# Mutating a minibinder against a MoaF-like domain-containing protein

The target was a MoaF-like domain-containing protein from Gammaproteobacteria.

Target sequence: MRSIFLFALALSGALSGCQNLPAHAGSSLADTDVFPATGHIYRVDFGSGNAFDIDFTSDHSMTFTKLQPPSRGQVETIRFDHRRIREGLYLVRWQEADRTTVVHLEDFARERVYTHITRPDGSFFSGESTLTRVH

Starting binder sequence: NPSPISDEEEDRIIEMAFMLMVAMQSNPEEAQQIAEEVERYLEENPGNADEFYDLFEDMMEAQ

All structures and outcomes came from comparing computer predictions, and none was measured.

## Candidate 1: I14G, Q32N, D54Q, D58L

In the starting binder, I14 on helix 1 rested against target Y114, and D58 on helix 3 formed a salt bridge with target R86. Binder Q32 and D54 grazed target F7 and R86, respectively. With these mutations, predicted affinity fell sharply, and the start remained the working design.

G14 only brushed target L105, L58 only brushed target I85, and N32 and Q54 made no lasting contact. Lost packing and charge pairing were plausible causes, as was glycine's tendency to loosen helices.

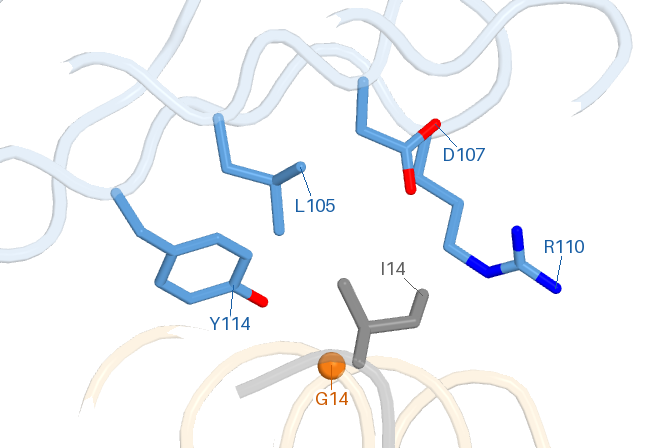
I14G near target L105, D107, R110 and Y114, with the old side chain gray, the new one orange and target residues blue. Throughout, dashed lines are the polar contacts of just the one model drawn; the text follows the consensus of the predictions, so the two can differ.

## Candidate 2: L20S, E36R, Y53F, M59T

Binder Y53 leaned on target L6, which binder L20 grazed. M59 on helix 3 lay against target I85 and L105, while binder E36 had no regular partner. Modelled affinity following these mutations decreased greatly, and they were dropped.

The binder could not be placed reliably, leaving no contacts to interpret. Replacing leucine and methionine with small polar residues may have removed needed hydrophobic surface.

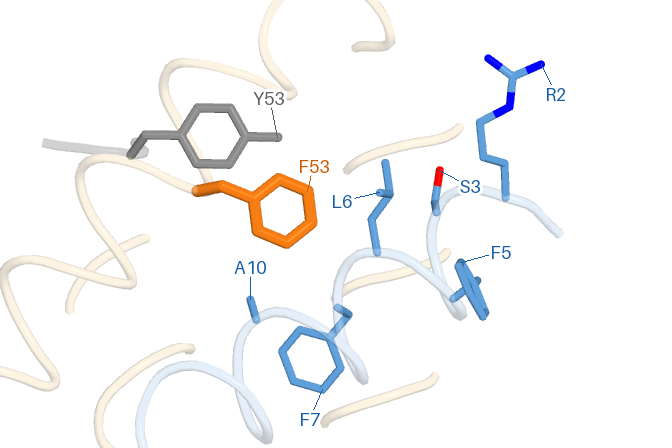
Y53F near target F5, L6 and F7.

## Candidate 3: E30R

E30 on binder helix 2 had no consistent contact with the target. Once E30R was in the sequence, predicted affinity was higher, and this became the working design.

R30 lay against target F124, probably helping because arginine's long chain and flat, charged tip suit aromatic rings. Elsewhere, binder D11 settled against target Y114, and binder Q63 gained a backbone hydrogen bond with target R83.

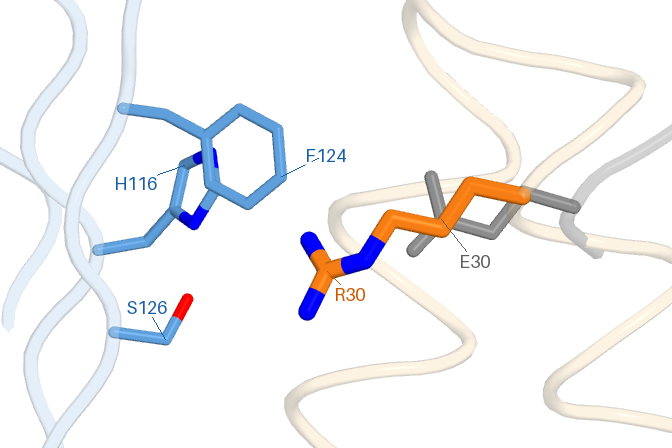
E30R near target H116, F124 and S126.

## Candidate 4: D58E

Binder D58 paired with target R86, and glutamate offered the same charge on a longer chain. Swapping it in left a weaker predicted binder, so D58 stayed.

E58 kept the salt bridge, but the binder shifted, separating its A62 from target I85 and breaking its Q63 bond with target R83. Reach apparently mattered as well as charge.

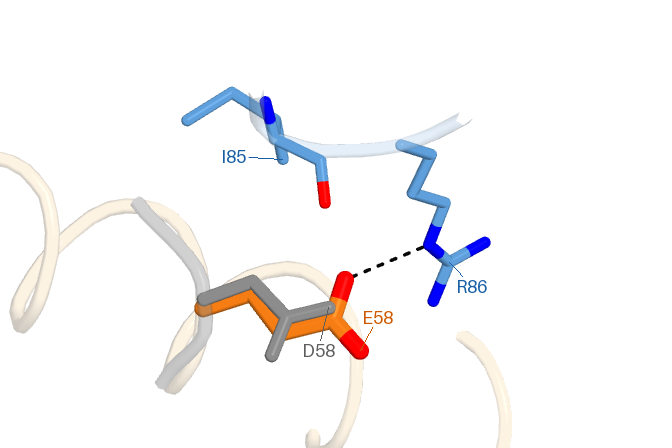
D58E beside target I85 and R86.

## Candidate 5: V22T

V22 on binder helix 1 sat against target H116. Threonine here tended to worsen modelled binding and was not kept.

T22 still touched that histidine, although binder D11 lost its packing against target Y114. Threonine resembles valine in shape but trades a methyl for a hydroxyl, suggesting that this spot preferred a nonpolar group.

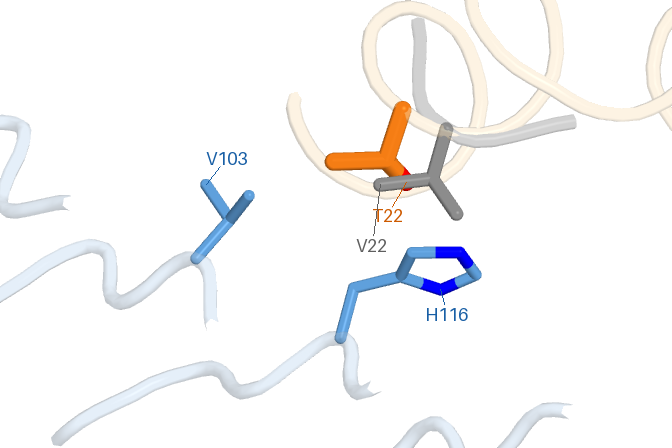
V22T beside target V103 and H116.

## Candidate 6: E10S, I14M, R30K, D58K

Binder E10, I14 and R30 lay against target R110, Y114 and F124, respectively, and binder D58 paired with target R86. The variant had lower predicted affinity than the working design and was set aside.

In a shifted pose, M14 reached target L89 and L105 as well as Y114. However, S10 only skimmed target R110, K30 lost its partner, and K58 met target I85 without a salt bridge. These losses may have outweighed the methionine's broader packing.

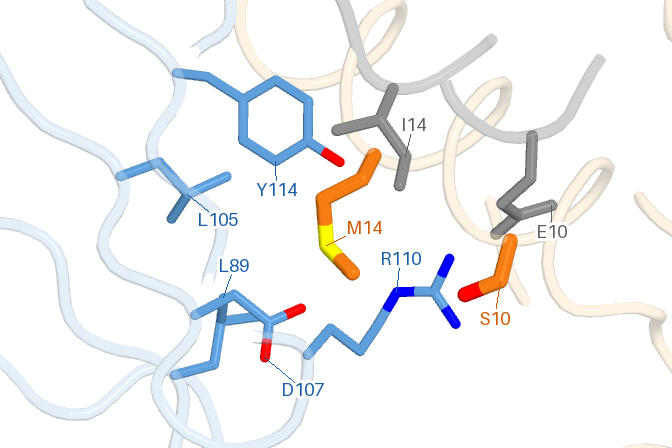
I14M and E10S near target L89, L105, R110 and Y114.

## Candidate 7: Q63D

Q63, the binder's last residue, made a backbone hydrogen bond with target R83. With aspartate there, predicted affinity diminished, and the working design stood.

D63 formed salt bridges with target R83 and R93, but the binder moved, losing its E51 bridge to target R86 and its M59 packing against target I85. The new charge pairs seemed to come at the expense of helix 3's fit.

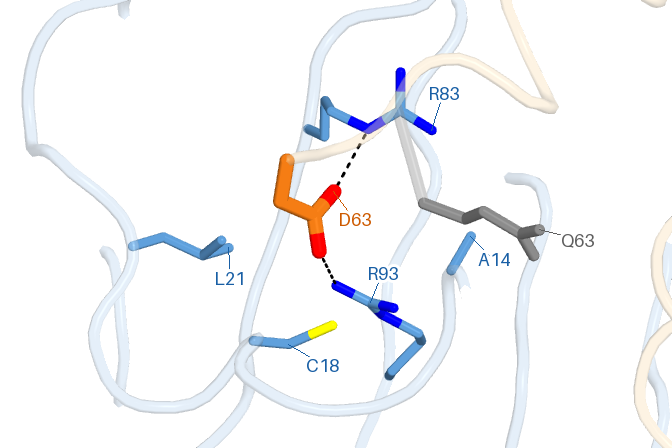
Q63D near target R83 and R93, with the old binder laid onto the new pose.

## Candidate 8: A35Y

A35 on binder helix 2 had no stable target partner. Computed affinity following A35Y was about level with the working design, which kept its alanine.

Y35 found no partner either, so its added bulk probably had little to act on.

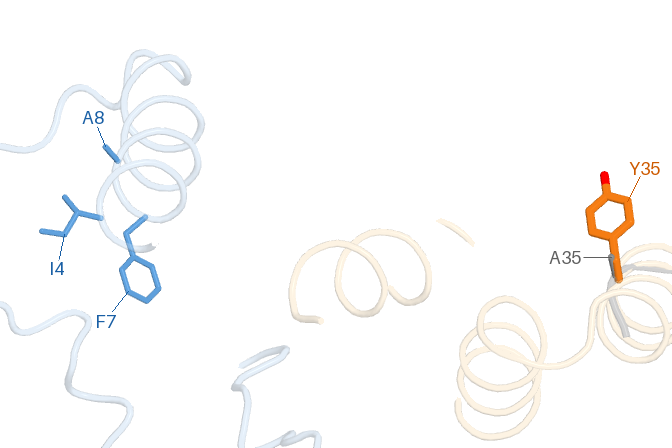
A35Y with target I4, F7 and A8.

## Candidate 9: E15Y, Q32E, Y53F, Q63S

E15 on binder helix 1 touched target Y114 and sat near the like charge of target E128. Binder Q32 and Y53 had no persistent contacts at this stage, and binder Q63 had its backbone bond with target R83. Once these mutations were in, predicted affinity was higher, and all were carried forward alongside E30R.

Y15 lay against target Y114 and G127, hydrogen bonding to the latter's backbone. F53 met target F5, S63 grazed target L91 and R93, and E32 remained free. Aromatic packing and relief of charge repulsion were plausible contributors, but no mutation was isolated as the cause.

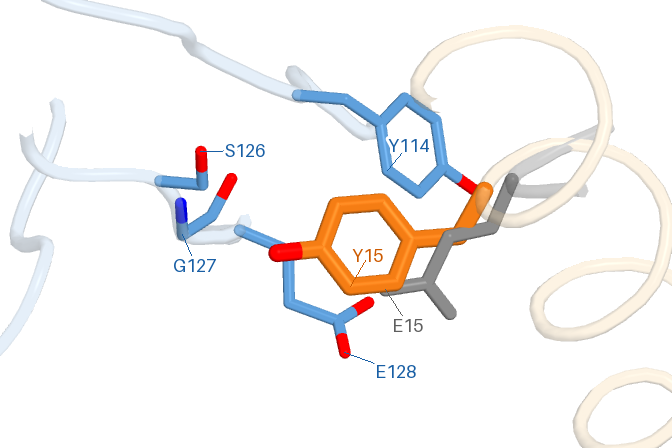
E15Y beside target Y114, S126, G127 and E128.

## Candidate 10: E10L

E10 on binder helix 1 rested on target R110. Swapping in leucine left an about equally good predicted binder, and it was not adopted.

L10 rested on the same arginine, suggesting that this contact did not need a negative charge.

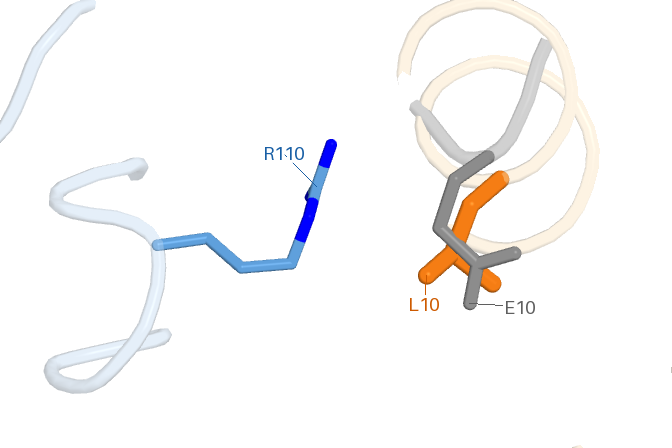
E10L beside target R110.

## Candidate 11: D58F

Binder D58 still held its salt bridge with target R86. Phenylalanine here made modelled binding far worse and was discarded.

The binder took a different pose, with F58 against target D81, H82, R83, L91 and R93. Together with D58E, this suggested that aspartate helped position helix 3, a role that packing elsewhere did not replace.

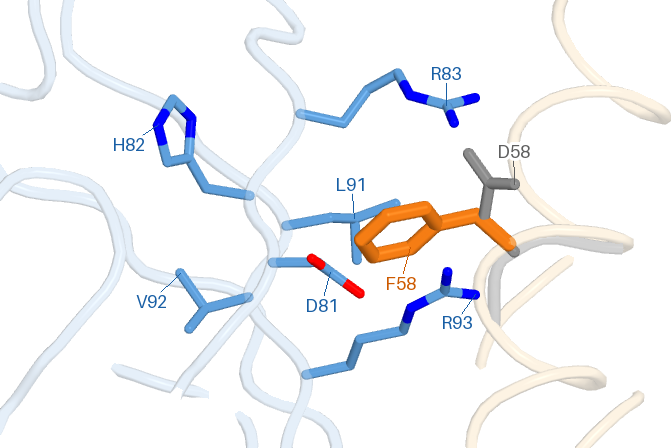
D58F near target H82, R83, L91 and R93, with the old binder laid onto the new pose.

## Candidate 12: D7E

D7, early in binder helix 1, made a backbone hydrogen bond with target R110. With D7E, predicted affinity was roughly retained, and the working design did not change.

E7 kept that bond and added a salt bridge to the same arginine. Such bridges often yield little when water competes for the charges, which may have applied here.

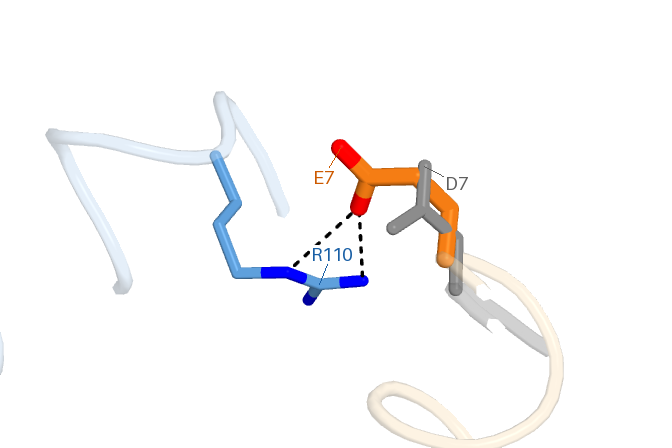
D7E beside target R110.

## Candidate 13: E10M, D11M, Y15R, S63Q

Binder D11 formed salt bridges with target R110 and R112 and a hydrogen bond with target Y114, but lay near acidic target E128. Binder E10 touched target R110, binder Y15 covered target Y114 and G127, and binder S63 skimmed target L91 and R93. The variant's expected affinity was similar to the working design's, and it was not kept.

The pose shifted, with both methionines against target R110, M11 also against target R112, and R15 against target Y114. Q63 made only glancing contacts, while binder I14 gained target L105. New packing and reduced repulsion may have offset the lost polar bonds.

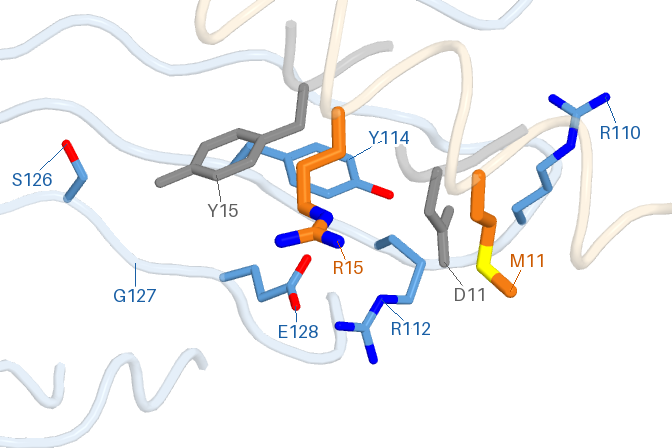
D11M and Y15R near target R110, R112, Y114 and E128.

## Candidate 14: E61Q

E61, late in binder helix 3, touched and hydrogen bonded to target H24. Predicted affinity following E61Q was essentially maintained, and E61 stayed.

Q61 merely brushed target C18, so the histidine contact appeared dispensable.

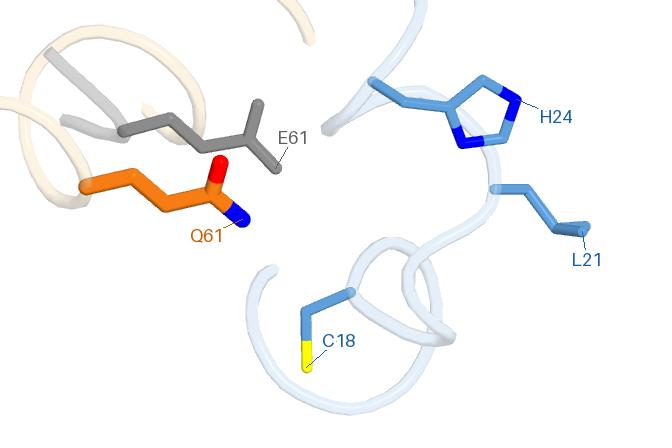
E61Q with target C18, L21 and H24.

## Candidate 15: D7E, D11Q, M19D, E61A

Binder D7 bonded to target R110, and binder D11 to target R110, R112 and Y114. M19 on helix 1 lay against target S126, and binder E61 against target H24. Once these mutations were in, computed affinity was lower, and they were rejected.

E7 and A61 had no regular partners, Q11 only grazed target R112 and E128, and D19 hydrogen bonded to target H116. Binder I14 and F18 lost target Y114 and T115, respectively. Since D7E and E61Q had each been neutral alone, D11Q and M19D were the likelier causes.

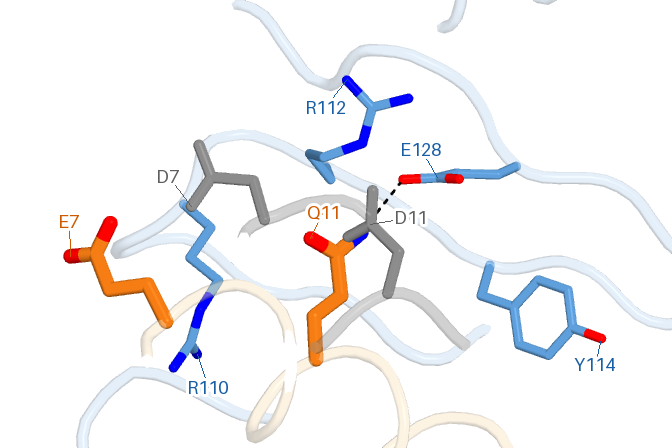
D11Q and D7E near target R110, R112, Y114 and E128.

## Candidate 16: F18L

F18 on binder helix 1 spanned the target's strands, touching V103, H104, L105, Y114, T115 and H116. Swapping in leucine left a weaker predicted binder, so F18 remained.

L18 no longer reached target V103, H104 or H116. Hydrophobic character alone seemed insufficient where the broad ring had covered the patch.

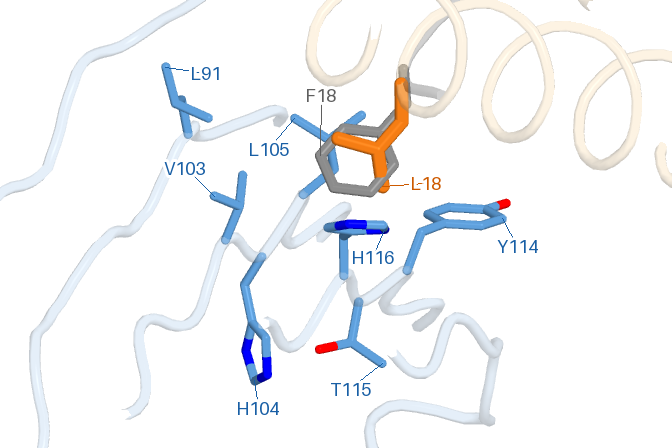
F18L among target V103, L105, Y114 and H116.

## Candidate 17: D7G, L20K, E43Y, E61R

Binder D7, E43 and E61 contacted target R110, M1 and H24, respectively, while binder L20 had no lasting target contact. This combination greatly worsened modelled binding and was dropped.

No dependable pose emerged, so contacts could not explain the result. Candidate 2 had also made binder position 20 polar, hinting that leucine supported the binder's fold, though this was never tested alone.

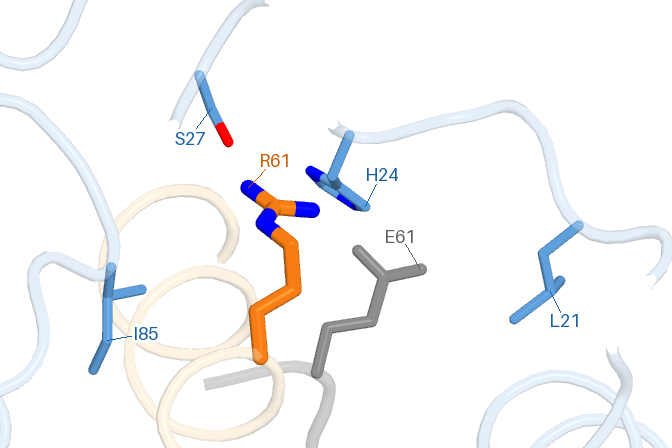
E61R near target L21, H24, S27 and I85, with the variant laid onto the earlier design's pose.

## Candidate 18: Y15F

Binder Y15 lay against target Y114 and hydrogen bonded to the backbone of target G127. The variant, lacking the hydroxyl, had similar predicted affinity, and Y15 was kept.

F15 contacted target Y114, S126 and G127 without that bond, suggesting that the hydroxyl added little.

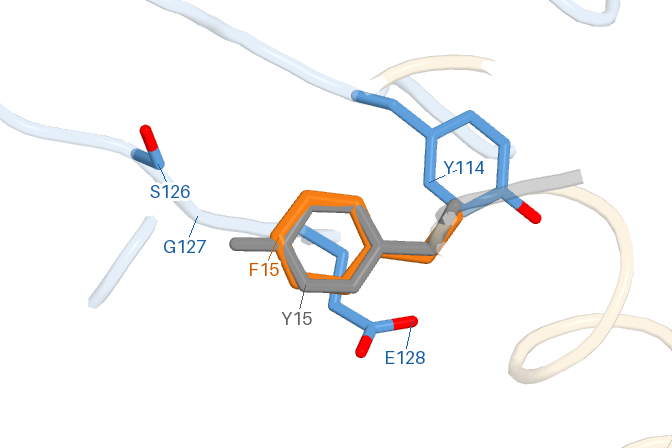
Y15F beside target Y114, S126 and G127.

## The final design and what the target favored

The best design was candidate 9, carrying E15Y, E30R, Q32E, Y53F and Q63S. It was predicted to bind better than the start, with a confidently modelled interface.

Final sequence: NPSPISDEEEDRIIYMAFMLMVAMQSNPERAEQIAEEVERYLEENPGNADEFFDLFEDMMEAS

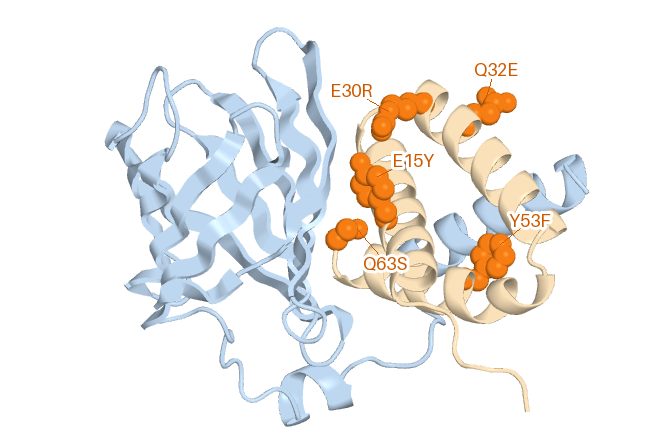
The final complex, with the target pale blue, the binder pale orange and side chains that differ from the start as orange spheres.

The predictions favored a binder whose helix 1 covered the target's strands, with a broad aromatic ring at position 18 and a nonpolar side chain at 22. Binder I14 and an aromatic residue at 15 added packing against target Y114, although arginine at 15 was tolerated in combination. Binder position 11 engaged target R110 and R112 through aspartate's charge or, alongside other mutations, methionine's packing. Beyond helix 1, the predictions favored arginine at binder position 30 against target F124 and a short acid at 58 against target R86.

Single mutations at binder positions 7, 10, 35 and 61 made little predicted difference. The predictions argued against shrinking binder F18, making V22 polar, replacing D58 or placing aspartate at 63, and less certainly against glycine at 14 or polar residues at 20 and 59. New contacts that displaced the binder brought no predicted gain.